Antibody mutations against a gamma-butyrobetaine hydroxylase-like domain

The target is a bacterial gamma-butyrobetaine hydroxylase-like N-terminal domain-containing protein.

Target sequence: MSQNSLFRPVKVQLLPESIIIQWDDGLISSYDHRYLRLNCRCAVCVGEWPSRREIDESTVPEDVYALEYTTVGQYALQFLWSDVHYTGIYTYELLRKLSTRT

Starting antibody Fv, with VH and VL each numbered sequentially: VH: QVQLVQSGAEVKKPGASVKVSCKGSGYNFEKLFIHWVRQAPGQRLEWIGEILPKYDLKKYNQKFKGRVTLTVDISASTAYMELSSLRSEDTAVYYCARPPEDEPLSTALEIWGQGTLVTVSS VL: DVVMTQSPLSLPVTPGEPASISCRSSQSLLDPIGTSQLNWYLQKPGQSPQLLIYGASNRASGVPDRFSGSGSGTDFTLKISRVEAEDVGVYYCMQHWFSPGTFGQGTKVEIK

Predicted starting complex, target first:
Amino acid sequence: MSQNSLFRPVKVQLLPESIIIQWDDGLISSYDHRYLRLNCRCAVCVGEWPSRREIDESTVPEDVYALEYTTVGQYALQFLWSDVHYTGIYTYELLRKLSTRT
Amino acid sequence: QVQLVQSGAEVKKPGASVKVSCKGSGYNFEKLFIHWVRQAPGQRLEWIGEILPKYDLKKYNQKFKGRVTLTVDISASTAYMELSSLRSEDTAVYYCARPPEDEPLSTALEIWGQGTLVTVSS
Amino acid sequence: DVVMTQSPLSLPVTPGEPASISCRSSQSLLDPIGTSQLNWYLQKPGQSPQLLIYGASNRASGVPDRFSGSGSGTDFTLKISRVEAEDVGVYYCMQHWFSPGTFGQGTKVEIK
Repeated sequence: MSQNSLFRPVKVQLLPESIIIQWDDGLISSYDHRYLRLNCRCAVCVGEWPSRREIDESTVPEDVYALEYTTVGQYALQFLWSDVHYTGIYTYELLRKLSTRT
Repeated sequence: QVQLVQSGAEVKKPGASVKVSCKGSGYNFEKLFIHWVRQAPGQRLEWIGEILPKYDLKKYNQKFKGRVTLTVDISASTAYMELSSLRSEDTAVYYCARPPEDEPLSTALEIWGQGTLVTVSS
Repeated sequence: DVVMTQSPLSLPVTPGEPASISCRSSQSLLDPIGTSQLNWYLQKPGQSPQLLIYGASNRASGVPDRFSGSGSGTDFTLKISRVEAEDVGVYYCMQHWFSPGTFGQGTKVEIK
């Protein structure tokens, strides 16, 4: 919340293999579609964020992908997923946390 | 003007099917979900399902499991709801509705059709 | 399914009187950015539902100032500061944060 708290996307690309976010500090994040979908912060998923891999992954198709996105509020993205899930709202803070390898 | 215009009232016998149409105009039809909601006499509103024309994405209320089919004809800017194996309990007014154009993933339903009365009588 | 419970179910009012309608959700409707995904509709006699309030507290376009929504999480209130004759009808709260979308029982507001 405090120092270095918030970076903003300058570009978001929904590519066939991955979702790419370019941030205003120069970081480029790459997310596997299914990985991001499994880390959804929907009402069902609120709480144990880092352990979302233990949630019933069988309900999420192996070939799920993001179809569209929009900005929500001042600090979040919302995705429309190919499995008809669109209540997934990801704060920029969450997206940065999920971007551990890029 | 933005509007959703539905087909006229229908009278059906039990076991039949009904197909209600919903024509959207005044907006980019393919980019917004169309939701279907019904209201039996004296009862609360009940969500049936949703369809997004652009991707033919559909989700149904499990209560109607196997009896409802949502389709679209993008070139005609028209959505359809077909309900099969009709029962007297299916007598209701059926509405189509859509979210705000500037918030296409909103859960709010801003524009509603005028409703279609479907009467199922023996 | 998320159960939406309204109170009262019948609300006779005198014109000019305030009105207050309560809605409770069996699950929290709070989204990750702090908005509660709760909508209010009015169905006037013989008409389709019309959107009044979205996101618990935001008035839809063209909705008069006398309507206000409040609450968060599971408990919500719709207030009409001064009821007018045109406000009669059935008021519904609704959620579609969880699928399937679900409505409350309705609150019938009528002039006594």

All structures and binding outcomes here are computed predictions, not measurements.

Round 1. What does VL p.Ser28Asp do to the starting design?

Result: Predicted affinity is essentially unchanged. VL Ser28, in CDR-L1, only grazes target Ala43. Aspartate puts a negative charge near target Glu48, but this peripheral spot seems to tolerate it. The starting design remains the parent, the best design so far, on which each round builds.

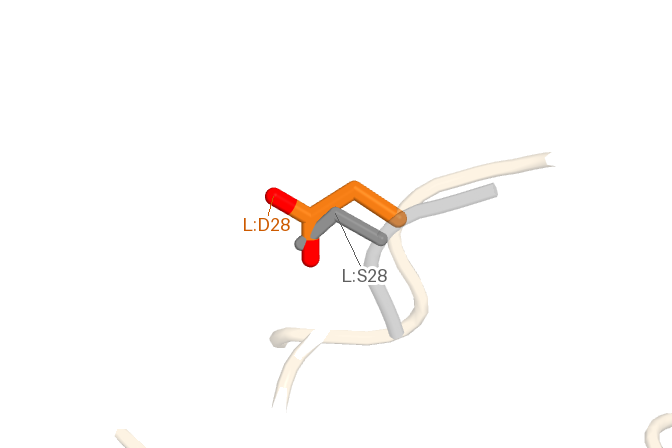
VL p.Ser28Asp, with the old side chain gray and the new one orange; target residues, blue in other close-ups, are too distant to appear. Dashes in these pictures mark polar contacts in a single prediction; the text goes by what most predictions agree on, which may be fewer bonds.

Round 2. How does VH p.Tyr55Gln + VH p.Leu57Phe + VH p.Leu105Val + VL p.Asp31Tyr fare?

Result: Predicted affinity decreases sharply, and the parent stays. The original VH residues cover target Leu67, Glu68, Leu80 and Tyr86, while VL Asp31 meets target Ile89. The variant cannot be placed reliably, so its contacts are unknown and no single mutation can be blamed.

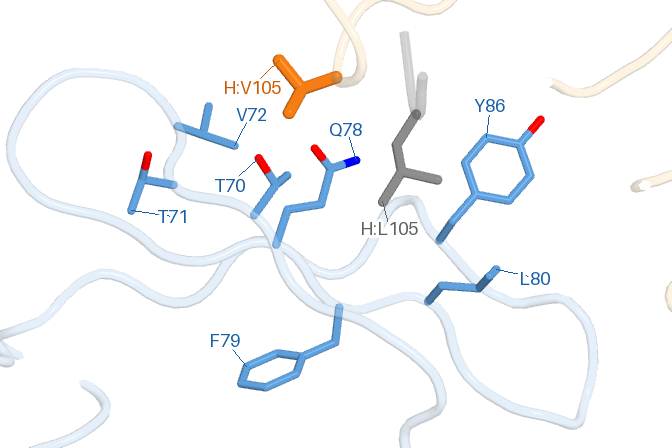
VH p.Leu105Val, overlaid on the parent's pose, with target Thr70, Gln78, Leu80 and Tyr86.

Round 3. What follows from VH p.Leu105Phe alone?

Result: There is no appreciable change in predicted affinity, and the mutation is not kept. In CDR-H3, leucine rests against target Gln78, Leu80 and Tyr86. Phenylalanine preserves these contacts and reaches target Thr70, so the site appears to have room for a ring without rewarding it here.

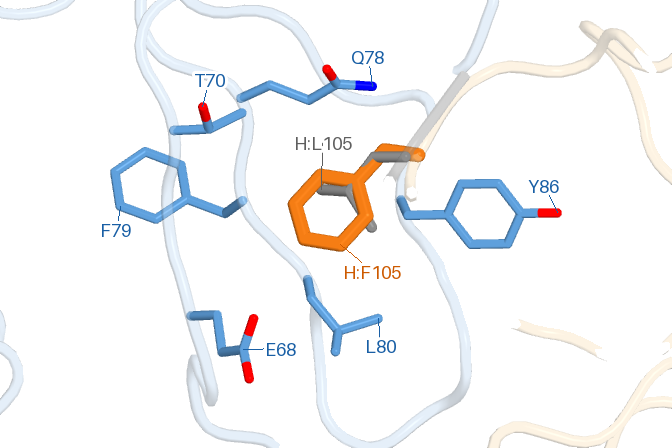
VH p.Leu105Phe among target Thr70, Gln78, Leu80 and Tyr86.

Round 4. What is the effect of VH p.Leu52Phe + VL p.Pro32Ala?

Result: Predicted affinity increases, making this the new parent. In CDR-H2, VH Leu52 hardly reaches target Leu80, whereas phenylalanine sits against it. VL Ala32 retains proline's contact with target Ile89. VH Tyr55 leaves target Leu80 and gains a hydrogen bond to the target Leu67 backbone. Better hydrophobic packing is a plausible cause, though neither mutation is tested alone.

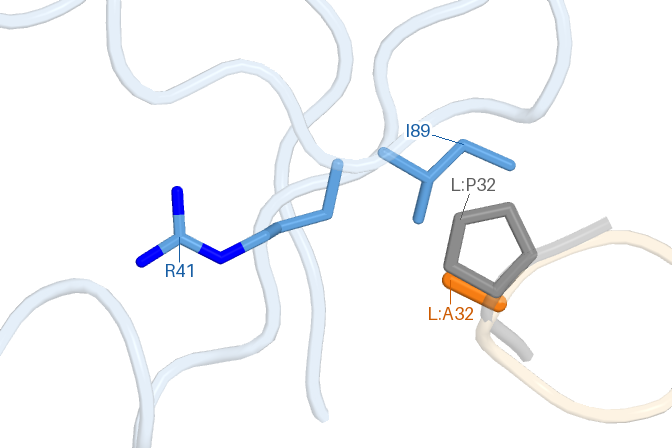
VL p.Pro32Ala beside target Arg41 and Ile89.

Round 5. How does VH p.Lys31Val + VL p.Gln37His + VL p.Trp97Leu + VL p.Phe98Tyr compare with the parent?

Result: Predicted affinity holds about level, so the parent stands. Neither VH Val31 nor VL His37 engages the target consistently. In CDR-L3, VL Leu97 keeps target Thr87 but loses Ile89, and VL Tyr98 keeps target Val44 but loses Ala43. VL Ile33 moves from target Val72 to Ile89, perhaps compensating.

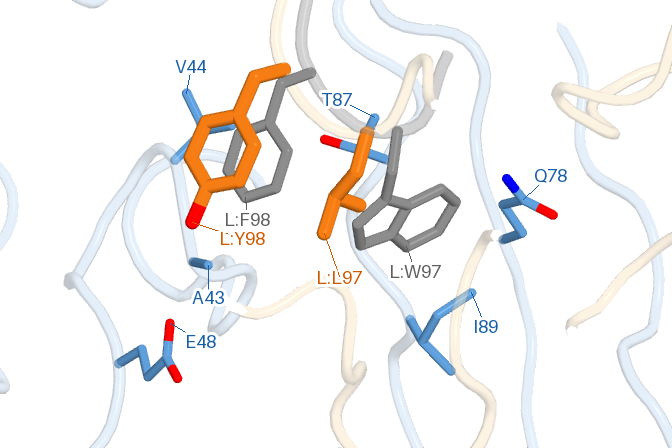
VL p.Trp97Leu + VL p.Phe98Tyr with target Ala43, Val44, Thr87 and Ile89.

Round 6. What does VL p.Phe98Tyr do by itself?

Result: It leaves predicted affinity about the same and is dropped. The ring still lies on the helical target residues Ala43 and Val44, and its hydroxyl adds a hydrogen bond to target Glu48. Such a bond may merely replace one made with water.

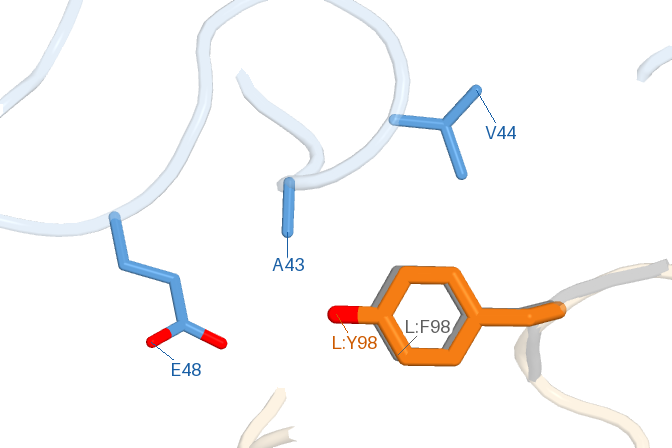
VL p.Phe98Tyr near target Ala43, Val44 and Glu48.

Round 7. What happens with VH p.Lys31Val + VH p.Tyr55Asp + VH p.Leu105Gly + VL p.Asp31Asn?

Result: A large decrease in predicted affinity rules this set out, and no dependable complex emerges. Glycine removes the side chain lying across target Gln78, Phe79 and Leu80, while aspartate replaces a hydrogen-bond partner of target Glu68 with a like charge. Either could contribute.

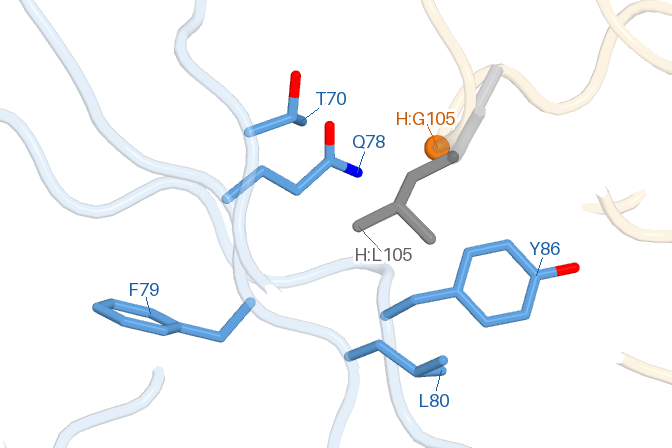
VH p.Leu105Gly with target Gln78, Phe79, Leu80 and Tyr86.

Round 8. Where does VH p.Phe33Tyr + VH p.Tyr55Glu + VH p.Leu105Ile + VL p.Phe98Trp lead?

Result: Predicted affinity decreases steeply, and the parent is retained. In the parent, VH Phe33 and VH Leu105 share target Leu80 and Tyr86, and VL Phe98 covers target Ala43 and Val44. The new arrangement is uncertain. VH Glu55 may repel target Glu68, but the three conservative swaps could also spoil the fit.

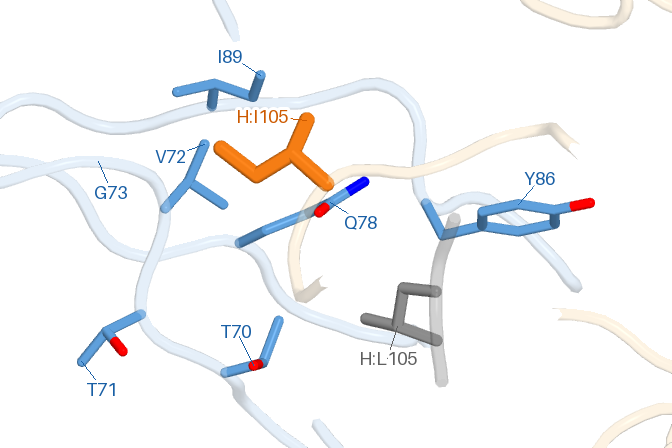
VH p.Leu105Ile, overlaid on the parent's pose, with target Thr70, Val72, Gln78 and Tyr86.

Round 9. What comes of VH p.Phe52Gln + VH p.Tyr55Ile?

Result: The pair greatly decreases predicted affinity and is discarded. It removes the rings that meet target Leu67, Glu68 and Leu80, along with the tyrosine hydroxyl. That suggests CDR-H2 depends on aromatic packing here, although the variant's modelled position is too doubtful to confirm it.

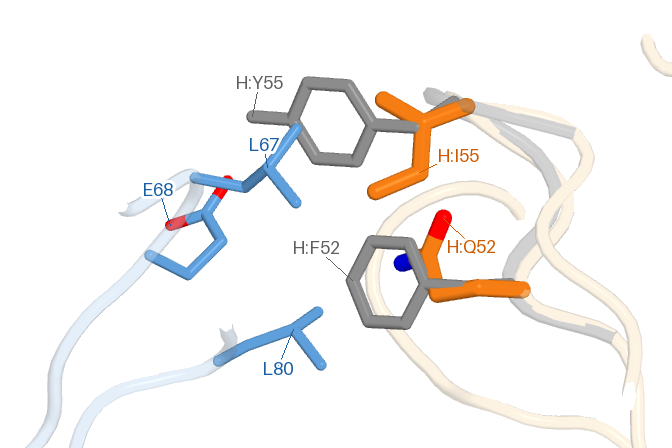
VH p.Phe52Gln + VH p.Tyr55Ile beside target Leu67, Glu68 and Leu80.

Round 10. How does the design respond to VH p.Tyr55Asn + VH p.Lys59Gly + VL p.Ile33Thr + VL p.Phe98Trp?

Result: Predicted affinity decreases heavily, leaving the parent in place. There, VH Lys59 hydrogen-bonds to the target Val84 backbone and VL Ile33 touches target Val72. Shortening these and VH Tyr55 may remove several supports at once, but there is no trustworthy structure to check.

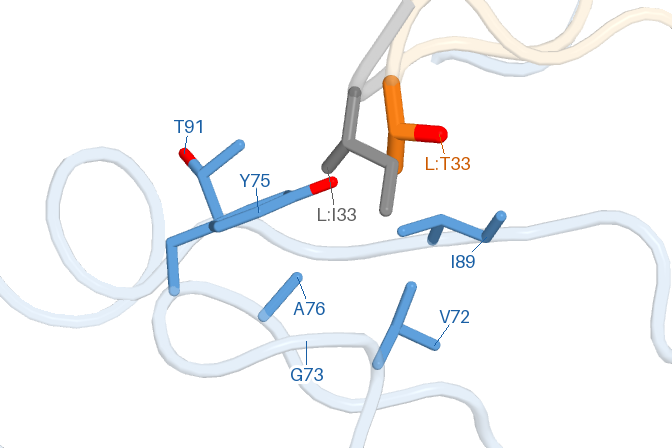
VL p.Ile33Thr near target Val72, Tyr75 and Ile89.

Round 11. What does the single mutation VH p.Leu105Glu do?

Result: It causes a large decrease in predicted affinity and is rejected. Leucine contacts target Thr70, Gln78, Phe79, Leu80 and Tyr86, whereas the glutamate variant finds no convincing placement. Burying a charge against this partly hydrophobic surface is probably too costly.

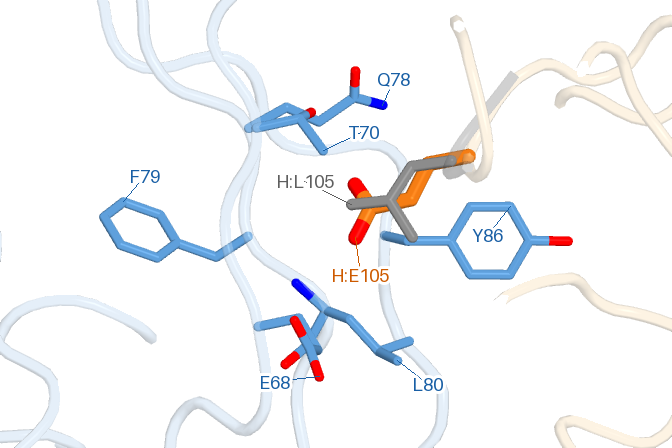
VH p.Leu105Glu with target Glu68, Gln78, Leu80 and Tyr86.

Round 12. What about VH p.Leu105Glu + VL p.Ser28Arg + VL p.Asp31Ser + VL p.Trp97Tyr?

Result: Predicted affinity decreases, and the parent stays. VH Glu105 lies by target Val72 and Ile89, away from leucine's site, and VL Ser31 loses target Ile89. However, VL Arg28 forms a salt bridge with target Glu48, and VL Tyr97 hydrogen-bonds to the target Ala43 backbone. These gains may explain why the loss is milder than with glutamate alone.

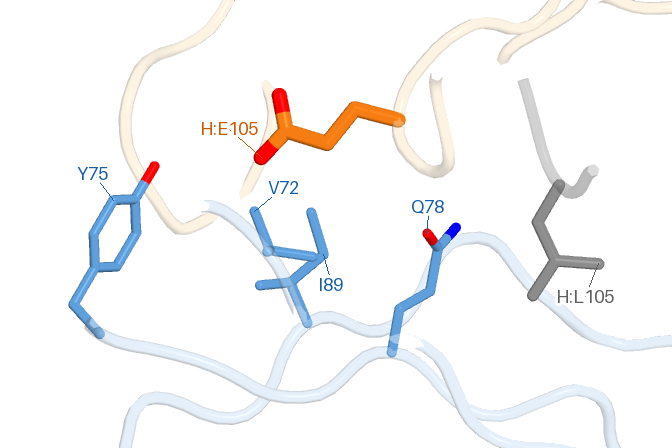
VH p.Leu105Glu, with the parent overlaid on the new pose, near target Val72, Tyr75, Gln78 and Ile89.

Round 13. How does VH p.Leu105Phe + VL p.Ser28Gly + VL p.Ala32Asp + VL p.Trp97Leu fare?

Result: Predicted affinity increases, and all four mutations enter the parent. VH Phe105 keeps leucine's contacts and extends along a target strand to Glu68 and Tyr69. Where alanine met only target Ile89, VL Asp32 also reaches Arg41 and Cys42, hydrogen-bonding to the target backbone at Cys42 and Ile89. VL Gly28 remains marginal, and VL Leu97 gives up target Ile89. Since VH Phe105 alone makes little difference in round 3, the credit belongs to the combination.

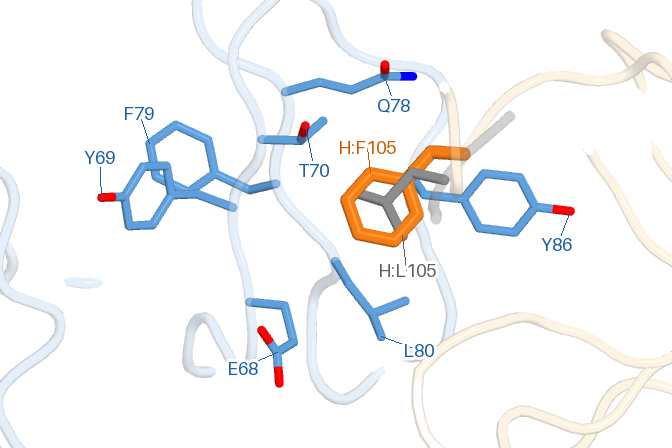
VH p.Leu105Phe among target Glu68, Tyr69, Thr70, Leu80 and Tyr86.

Round 14. What follows from VH p.Tyr55Trp + VL p.Leu29Lys?

Result: Predicted affinity scarcely moves, and neither mutation is kept. Tryptophan loses the hydrogen bond to the target Leu67 backbone but preserves the packing and the bond to target Glu68, so another aromatic donor seems acceptable. The VL Lys29 backbone bonds to target Glu48 as VL Leu30 stops doing so.

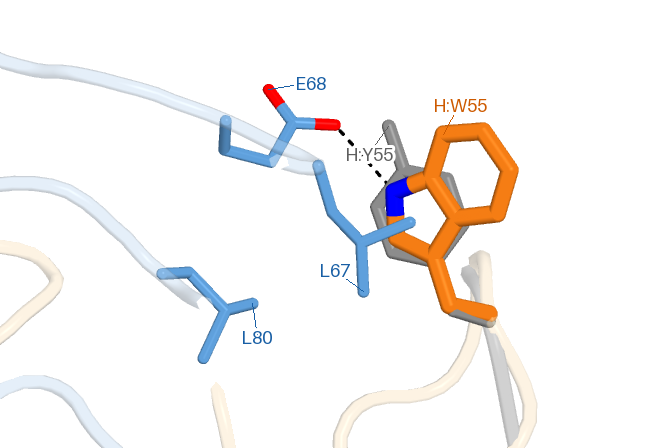
VH p.Tyr55Trp beside target Leu67, Glu68 and Leu80.

Round 15. What is the effect of VH p.Tyr55Glu alone?

Result: Predicted affinity decreases, so tyrosine stays. Glutamate still touches target Leu67, but it loses tyrosine's hydrogen bonds and sits close to the negative target Glu68. Repulsion probably adds to the cost of removing the ring.

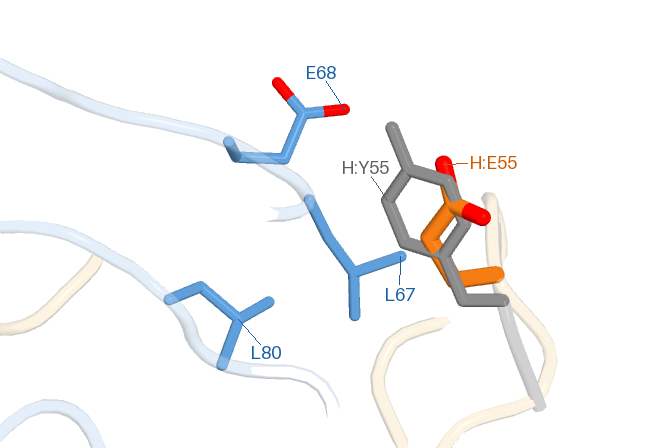
VH p.Tyr55Glu beside target Leu67, Glu68 and Leu80.

Round 16. What happens with VH p.Phe105Val + VL p.Leu97Lys?

Result: The decrease in predicted affinity is large, and the parent is unchanged. Valine is probably too short to span the target strands as phenylalanine does, and lysine brings a charge to where leucine meets target Thr87. With no credible placement for the variant, both explanations remain tentative.

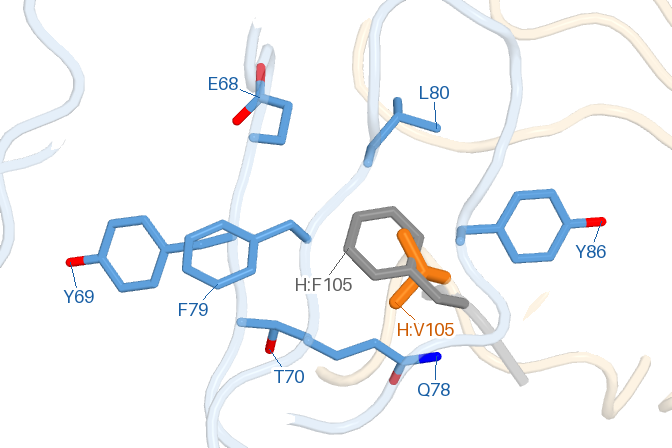
VH p.Phe105Val with target Glu68, Thr70, Leu80 and Tyr86.

Round 17. What does VL p.Leu97Tyr do?

Result: This mutation increases predicted affinity and joins the parent. Leucine touches only target Thr87. Tyrosine keeps that contact, reaches target Cys42 and Ala43, and hydrogen-bonds to the Ala43 backbone. The gain is this mutation's own, probably because the ring both fills space and positions a hydroxyl.

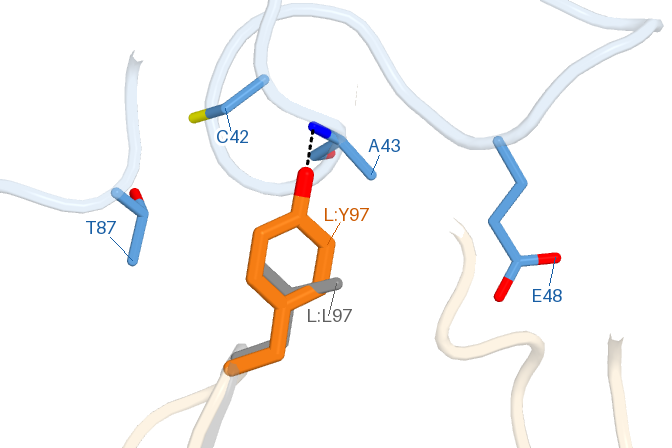
VL p.Leu97Tyr near target Cys42, Ala43, Glu48 and Thr87.

Round 18. How does VH p.Glu50Phe + VH p.Tyr55His + VH p.Phe105Ile + VL p.Leu30Gly compare with the parent?

Result: Predicted affinity decreases sharply, and the set is rejected. VH Phe50 touches target Tyr86 but cannot hydrogen-bond to it as glutamate does, and VH Ile105 no longer reaches it. VH His55 still bonds to target Glu68 but not to the Leu67 backbone, and VL Gly30 loses a faint contact. The salt bridge from VH Lys31 to target Glu68 also disappears. These losses apparently outweigh gains such as a salt bridge between VL Asp32 and target Arg41.

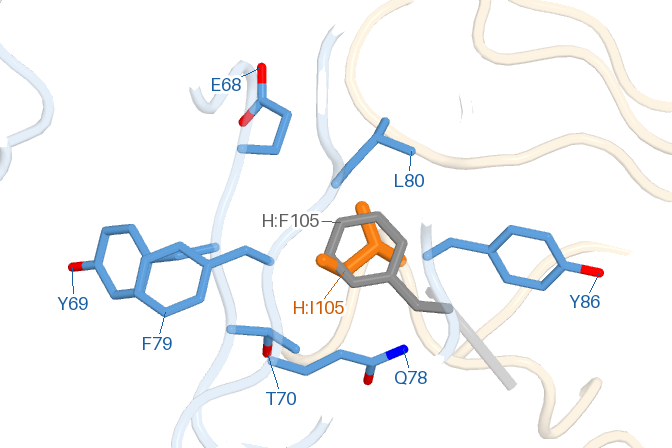
VH p.Phe105Ile among target Glu68, Thr70, Leu80 and Tyr86.

The best design is the parent from round 17, with a confidently modelled interface and a large increase in predicted affinity over the start. Relative to the starting sequence, it carries VH p.Leu52Phe + VH p.Leu105Phe + VL p.Ser28Gly + VL p.Pro32Asp + VL p.Trp97Tyr.

Final sequence: VH: QVQLVQSGAEVKKPGASVKVSCKGSGYNFEKLFIHWVRQAPGQRLEWIGEIFPKYDLKKYNQKFKGRVTLTVDISASTAYMELSSLRSEDTAVYYCARPPEDEPFSTALEIWGQGTLVTVSS VL: DVVMTQSPLSLPVTPGEPASISCRSSQGLLDDIGTSQLNWYLQKPGQSPQLLIYGASNRASGVPDRFSGSGSGTDFTLKISRVEAEDVGVYYCMQHYFSPGTFGQGTKVEIK

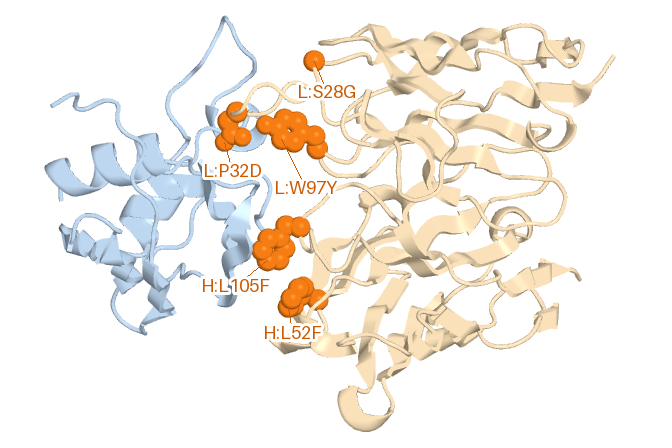
The final complex, with the target pale blue, the binder pale orange and side chains that differ from the start as orange spheres.

For this target, the predictions favor hydrophobic cover over Leu80 and the surface around it, supplied by VH Phe33, Phe52, Leu57 and Phe105. VH position 105 suits phenylalanine or leucine. VH position 55 suits a large aromatic hydrogen-bond donor, tyrosine or apparently tryptophan, facing target Glu68, which also pairs with VH Lys31 and Lys54. The hydrogen bonds from VH Glu50 to target Tyr86 and from VH Lys59 to target Val84 look worth keeping, though neither is tested alone.

In VL, the predictions favor tyrosine over leucine at position 97, where it reaches the target Ala43 backbone, and accept phenylalanine or tyrosine at 98. VL Asp32 fits by target Arg41 and Ile89, although it arrives only in combination. The clearest things to avoid are acidic side chains at VH positions 55 and 105. Every combination that shrinks VH Tyr55, or puts glycine, valine or isoleucine at VH position 105, also decreases predicted affinity.